Binder substitutions against a DUF5348 domain-containing protein

The patch of target covered here is mostly loop, and it mixes greasy and charged groups: two phenylalanines, a tyrosine and a valine sit among acidic and basic side chains. The target is a DUF5348 domain-containing protein from Paenibacillaceae, and the binder is a 77-residue minibinder built from three helices. Structures and outcomes alike are computed; nothing here has been measured.

Target sequence: MRRYECLESFYIDKKDDNGFSTDSEIVIEAGGVWTDSEEEYRFVGGEVRLETADGLWIELPRRMVNQYFKEQ
Starting binder sequence: SLKEKIERIAGLAVRSFERRVAARPGEADKHREIYLEYLEYYDHLIARAREIGDEELAESIAEQMEAFEERYGHLLN

Computed backbone of the complex, before any changes:
């Protein structure tokens, strides 16, 4: 599994457990460490699924991963 | 399985949509935006079904999308 560190805080639409919008935002904080899931499981069709040890997930286009994260 | 998860989520889309619209009474522009969001969500689920090679599931979800459009397409007004 590849690991990524968030370099710059940004907001993203918060999704529920089924991938539907909750009409709210969450902040992805700089310094956070995320793991690239190797599963093909995508709720919203993003190119990359990132997860924390606490079970939080986001799905992003590759462009945003390249913009906001660095691989460790 | 991925099939079972895709199938379950597709089956929940209409209730999810209705709950969000009901939470925003009188917000016609927002209802239209939410409607378009759920059309994209159906498109994503259909694509996921085809990606795993399940054309029967993809067609079933496409039928659900058509029923959704028939019921709520007036929100584009």

In the starting design, helix 1 of the binder lays Ile9, Ala13 and Ser16 against the target's Phe20, while Leu2 and Lys5 reach the target's Tyr41 and Phe43. Arg20 and Arg24 form salt bridges with the target's Asp23. On helix 2, Tyr38 and Tyr41 also cover Phe20, and Glu37 lies near the target's Asp13, a pairing of like charges. This design is the first baseline. Each candidate below changes the current baseline and replaces it only if it ranks higher.

The first candidate is H44T/R48N/E51R, all on helix 2. In the baseline, His44 packs against the target's Val44, Arg48 hydrogen-bonds to the backbone of the target's Arg42, and Glu51 has no steady contact. The candidate is predicted to strengthen binding and becomes the baseline. Thr44 now rests on the target's Arg42, Asn48 keeps the backbone hydrogen bond and adds contact with the target's Tyr41, and Arg51 lies against Glu40. Leu2 loses its contact with Tyr41. A likely reason is charge: a positive side chain leaves the neighborhood of Arg42 and another arrives beside the acidic Glu40. The three substitutions share the credit.

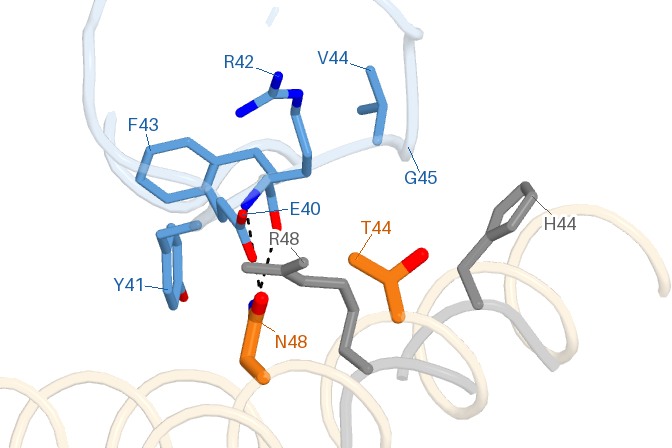
H44T and R48N near the target's Glu40 to Gly45, with the old side chains in gray, the new ones in orange and the target's residues in blue. Here and below, any dashes link polar atoms that lie close in one sampled model; the text goes by what most predictions agree on, which may be fewer bonds.

Next comes K5E/R20Q, on helix 1. Lys5 packs against the target's Tyr41 and Phe43, and Arg20 holds a salt bridge with Asp23. This candidate is expected to hurt binding badly, so the baseline stays. The model does not settle on a reliable placement, so no new contacts can be read. One plausible cause is the loss of positive charge, since neutral Gln20 cannot pair with Asp23 as arginine does, though K5E may matter as much.

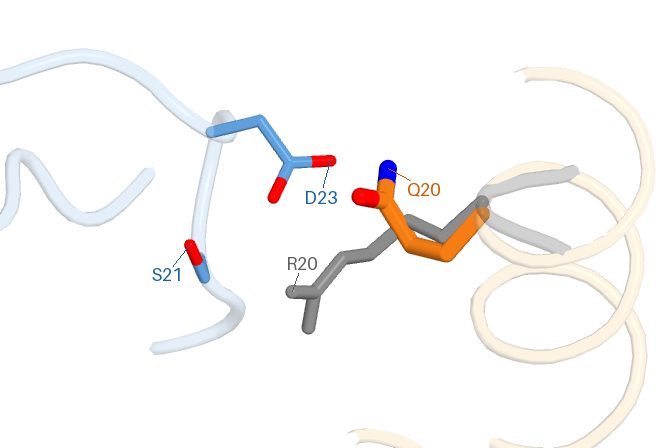
R20Q laid onto the earlier design's pose, beside the target's Ser21 and Asp23.

L2I/A13V also changes helix 1. Leu2 has no steady contact at this stage, and Ala13 sits against the target's Phe20. The candidate ranks higher and is carried forward. Ile2 makes only marginal contact with the target's Tyr41, while Val13 still covers Phe20. Elsewhere, Leu12 joins the contact with Phe20 and Arg24 regains its salt bridge with Asp23, while Lys5 lets go of Phe43. Valine's extra bulk probably gives Phe20 a fuller greasy neighbor, but L2I came along too.

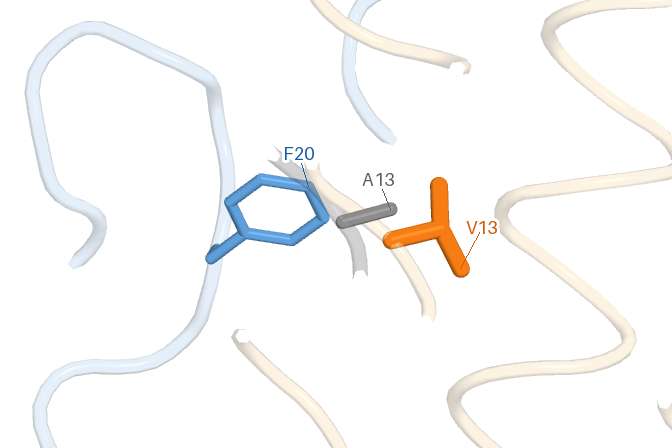
A13V beside the target's Phe20.

V13M/S16I tests two neighbors of the same ring, as both Val13 and Ser16 pack against the target's Phe20. Binding is predicted to diminish greatly, and the baseline is unchanged. No dependable pose emerges for the pair. Both new side chains are larger than the ones they replace, so crowding around Phe20 is a reasonable guess, without showing which substitution does the harm.

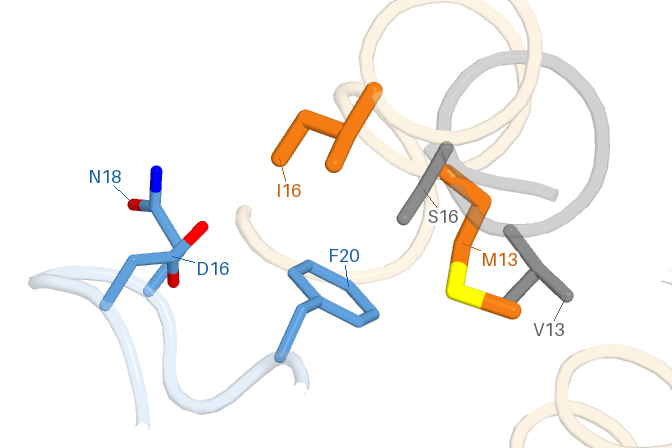
V13M and S16I near the target's Asp16, Asn18 and Phe20.

In L45Y/L75Y, two leucines become tyrosines. Leu45, on helix 2, only grazes the target's Tyr41, and Leu75, on helix 3, has no steady contact. The candidate is predicted to boost binding and becomes the new baseline. Tyr45 lightly touches the target's Phe20 and Phe43, while Tyr75 remains out of contact. Lys5 returns to Phe43, Arg20 packs on Ser21, and Glu37 gains a hydrogen bond to Ser21, although the binder's Tyr41 gives up its packing on Gly19. An aromatic ring near two phenylalanines may help, but the contacts cannot exclude a contribution from L75Y.

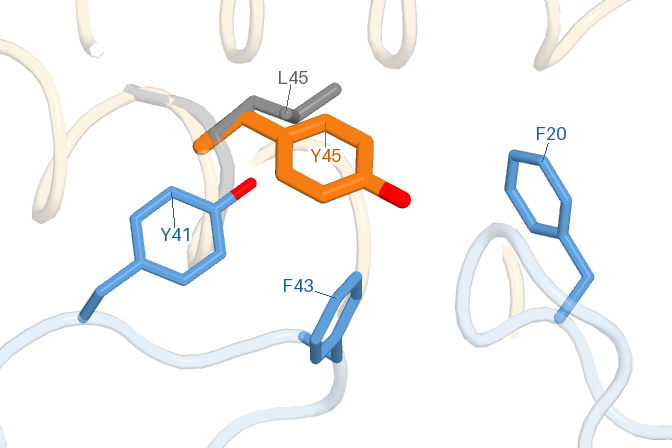
L45Y near the target's Phe20, Tyr41 and Phe43.

S16A/R51M touches both helices. Ser16 packs on the target's Phe20, while Arg51 lies along Glu40 and hydrogen-bonds to its backbone. The candidate ranks lower, and the baseline stays. Ala16 keeps its contact with Phe20. Met51 packs on Glu40 and the target's Tyr41 but no longer forms the hydrogen bond. Arg20 and Tyr38 gain hydrogen bonds to the backbone of Ser21, and Arg20 also reaches Thr22, so the result is not a simple tally of contacts. The likeliest cost is that uncharged methionine cannot match arginine's attraction to Glu40.

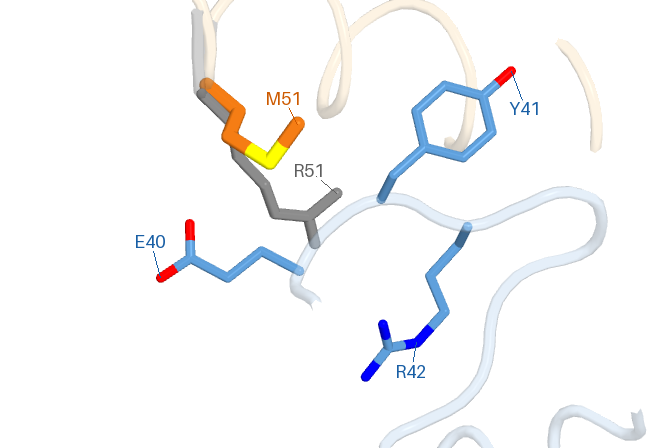
R51M beside the target's Glu40, Tyr41 and Arg42.

R24K/N48A alters two polar contacts. Arg24, in the loop after helix 1, pairs with the target's Asp23; Asn48 packs on Tyr41 and hydrogen-bonds to the backbone of Arg42. This candidate is predicted to weaken binding severely and is not carried forward. The predicted placement is too uncertain to read. Alanine's side chain cannot form the hydrogen bond that asparagine makes, which may explain part of the loss. Lysine keeps the positive charge at position 24, so charge alone gives no reason to blame R24K, yet its effect is not isolated.

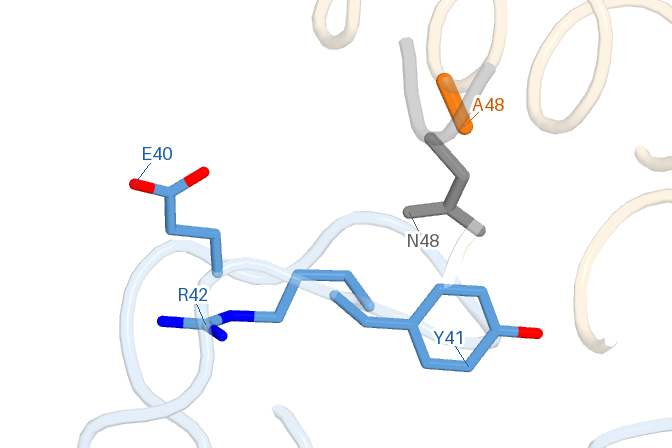
N48A near the target's Glu40, Tyr41 and Arg42.

M65K/E66A moves to helix 3, where neither Met65 nor Glu66 has a steady contact with the target. The candidate is expected to help binding and becomes the baseline. Lys65 and Ala66 remain out of contact, while Thr44, on helix 2, gains a hydrogen bond to the backbone of the target's Val44. Nothing in the direct contacts of the two new residues explains the improvement.

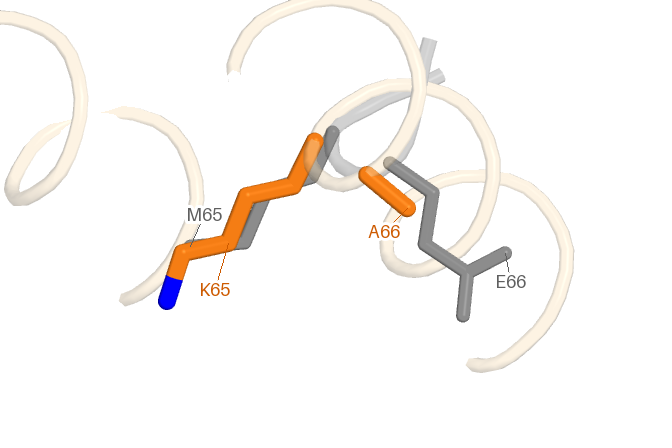
M65K and E66A on helix 3, where no target residue is close enough to be drawn.

I9V/Y45L/N48H trims or reshapes three contact residues. Ile9 packs on the target's Phe20 and Phe43, Tyr45 lightly touches the same pair, and Asn48 contacts Tyr41 and the backbone of Arg42. The candidate ranks far lower, leaving the baseline in place. Val9 still meets both phenylalanines, Leu45 shifts to a faint contact with the target's Tyr41, and His48 keeps the hydrogen bond while also packing on Arg42. However, Lys5 loses Phe43, and both Glu37 and the binder's Tyr41 lose hydrogen bonds to Ser21. Smaller side chains at positions 9 and 45 may cover the phenylalanines less well; the effect of N48H cannot be separated.

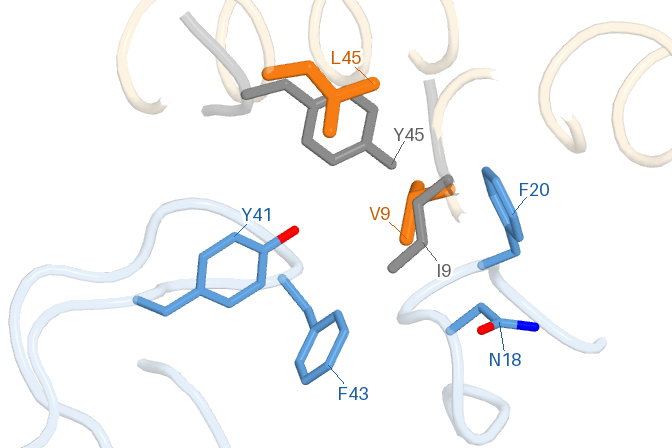
I9V and Y45L near the target's Asn18, Phe20, Tyr41 and Phe43.

A23S/E37R/Y41G follows. Ala23 grazes the target's Asp23. Glu37 hydrogen-bonds to Ser21 despite lying near the like-charged Asp13. The binder's Tyr41 packs on Phe20 and Val44 and hydrogen-bonds to Ser21 and to the backbone of Gly19 and Ser21. Binding is predicted to fall sharply, and the baseline holds. The model gives no trustworthy placement. Glycine has no side chain to replace tyrosine's ring and hydroxyl, a likely major loss, though the other two substitutions are not cleared.

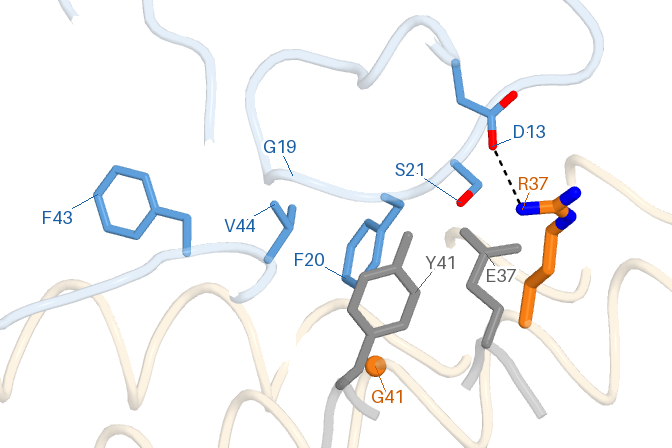
E37R and Y41G near the target's Asp13, Gly19, Phe20, Ser21, Phe43 and Val44.

V13L/Y41R changes two residues that both pack on the target's Phe20; the binder's Tyr41 also supplies the hydrogen bonds just described. The candidate is expected to hurt binding greatly and is set aside. Its pose is again unreliable. Arginine can form hydrogen bonds but lacks tyrosine's aromatic ring, which probably matters beside Phe20; the larger Leu13 could contribute as well.

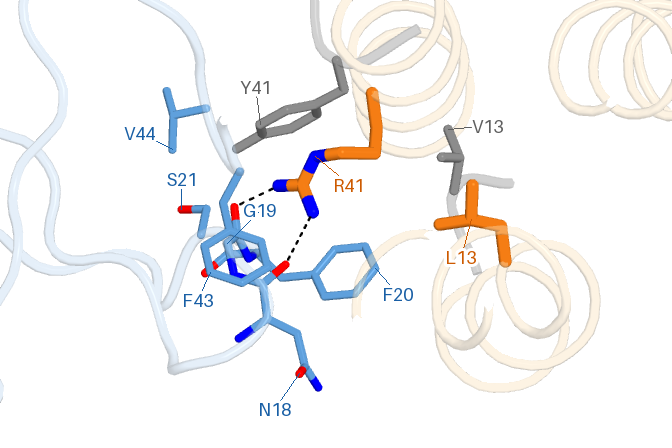
V13L and Y41R near the target's Asn18, Gly19, Phe20, Ser21, Phe43 and Val44.

R20Q/R24N changes both arginines that form salt bridges with the target's Asp23. Arg20 also packs on Ser21 and hydrogen-bonds to its backbone. The outcome is a large predicted drop in binding, with no change of baseline. Gln20 keeps the backbone hydrogen bond, but Asn24 has no steady contact and both salt bridges vanish. Farther away, Thr44 and Arg51 lose their hydrogen bonds to the backbone of Val44 and Glu40. Removing both positive charges facing Asp23 is the plainest explanation.

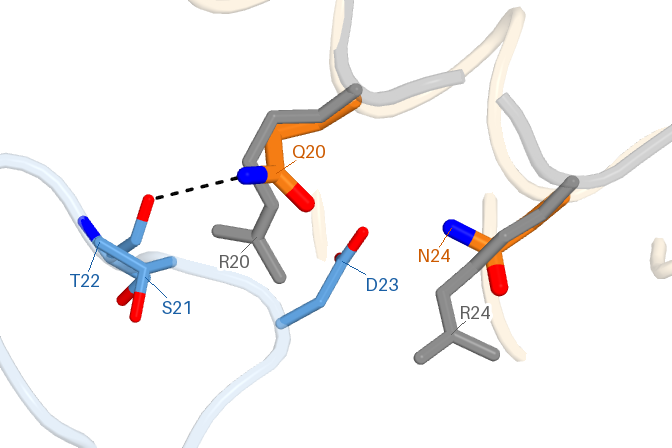
R20Q and R24N near the target's Ser21, Thr22 and Asp23.

In R8E/R51K, Arg8 begins with a hydrogen bond to the target's Asn18, and Arg51 with its packing and backbone hydrogen bond at Glu40. The candidate ranks far lower, and the baseline remains. Glu8 makes no steady contact. Lys51 preserves both interactions with Glu40 but comes close to Arg42, which carries the same charge. The lost contact at Asn18 and the new repulsion could both contribute, and this candidate cannot divide the blame.

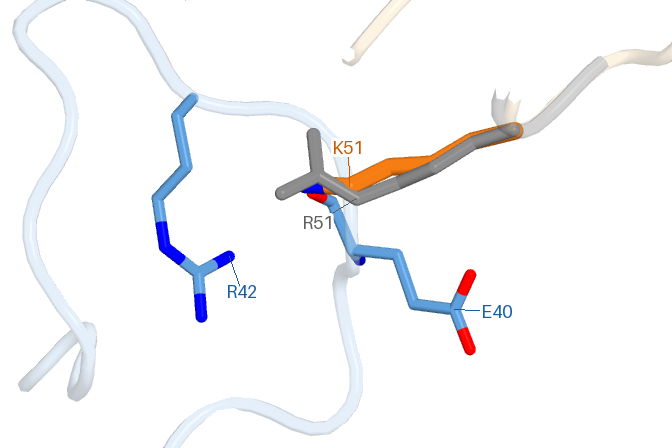
R51K near the target's Glu40 and Arg42.

E37L/Y41K/Y45D replaces three helix 2 residues. Glu37 hydrogen-bonds to Ser21, the binder's Tyr41 packs on Phe20 and Val44 and bonds to the Gly19–Ser21 stretch, and Tyr45 lightly touches Phe20 and Phe43. The candidate is predicted to weaken binding drastically, so the baseline survives. No firm pose is available. Two aromatic rings give way to charged side chains near phenylalanines, a poor match in polarity, but the share due to each substitution is unknown.

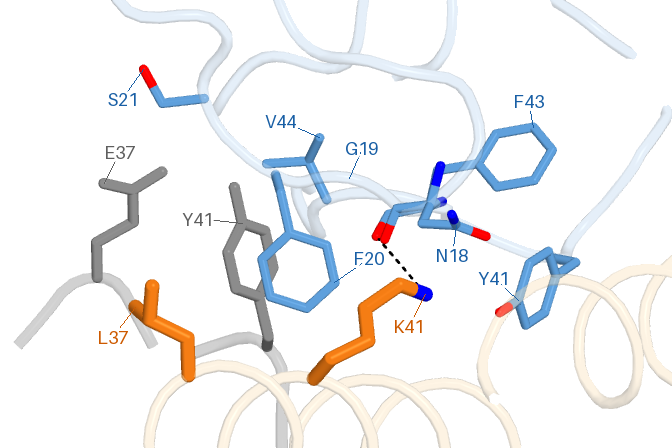
E37L and Y41K near the target's Asn18, Gly19, Phe20, Ser21, Tyr41, Phe43 and Val44.

V13A/A23V returns to helix 1, with Val13 packed on the target's Phe20 and Ala23 grazing Asp23. Binding is expected to suffer heavily, and the baseline is retained. Ala13 still touches Phe20 and Ile9 gains contact with Asn18, but Val23 has no steady contact. Glu37 loses its hydrogen bond to Ser21, and the binder's Tyr41 loses those to Ser21 and its backbone. Alanine's smaller size probably leaves Phe20 less well covered, though A23V may share the blame.

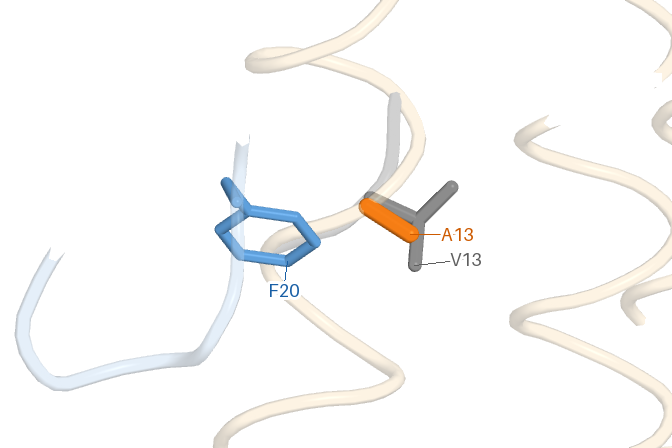
V13A beside the target's Phe20.

I6V/R24N pairs a slight trim with a change of charge. Ile6 makes marginal contact with the target's Tyr41, and Arg24 holds its salt bridge with Asp23. The candidate is predicted to diminish binding strongly and does not replace the baseline. Its placement cannot be trusted. Neutral Asn24 cannot form a salt bridge with Asp23, the likelier problem, but I6V is not excluded.

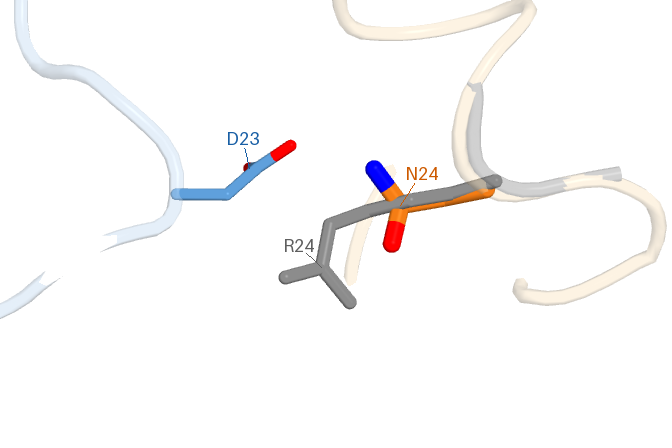
R24N laid onto the earlier design's pose, beside the target's Asp23.

The best design overall is therefore the baseline set by M65K/E66A, which also carries H44T/R48N/E51R, L2I/A13V and L45Y/L75Y. It is predicted to bind far more strongly than the starting design, and its modelled interface is confident.

Final binder sequence: SIKEKIERIAGLVVRSFERRVAARPGEADKHREIYLEYLEYYDTYIANARRIGDEELAESIAEQKAAFEERYGHYLN

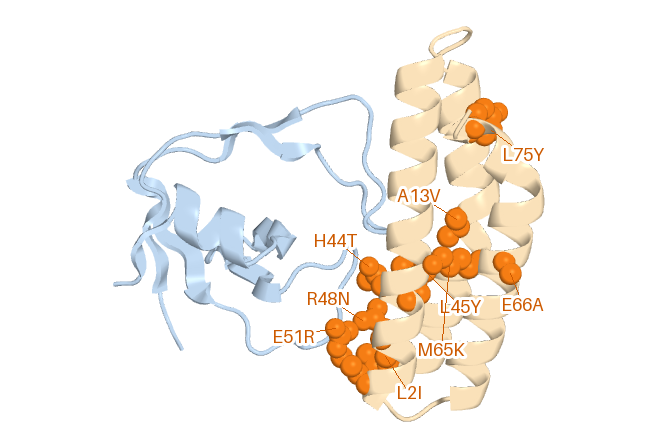
The whole final complex, with the target in pale blue, the binder in pale orange and the side chains that differ from the start as orange spheres.

What this target wants, according to the predictions, is a snug greasy cover over Phe20 framed by well-placed charges. At binder position 13, valine is favored: alanine, leucine and methionine all appear in much weaker candidates, though always with another substitution. Ile9 and Tyr38 add to that cover. Position 41 favors tyrosine, which combines a ring for Phe20 and Val44 with hydrogen bonds around Ser21; glycine, arginine and lysine all coincide with large losses, again in company.

Near Asp23, the predictions favor arginine at positions 20 and 24. Neutral replacements there accompany steep drops, and even lysine at 24 appears in a poor candidate. At position 51, arginine suits Glu40 better than methionine or lysine, as far as paired changes can show. Asparagine at 48 serves the backbone of Arg42 well, while alanine and histidine both occur in failed combinations.

The changes to avoid are oversized or undersized side chains against Phe20, loss of positive charge facing Asp23, and loss of the aromatic ring at position 41. The gain from helix 3 is a reminder that contacts do not explain everything.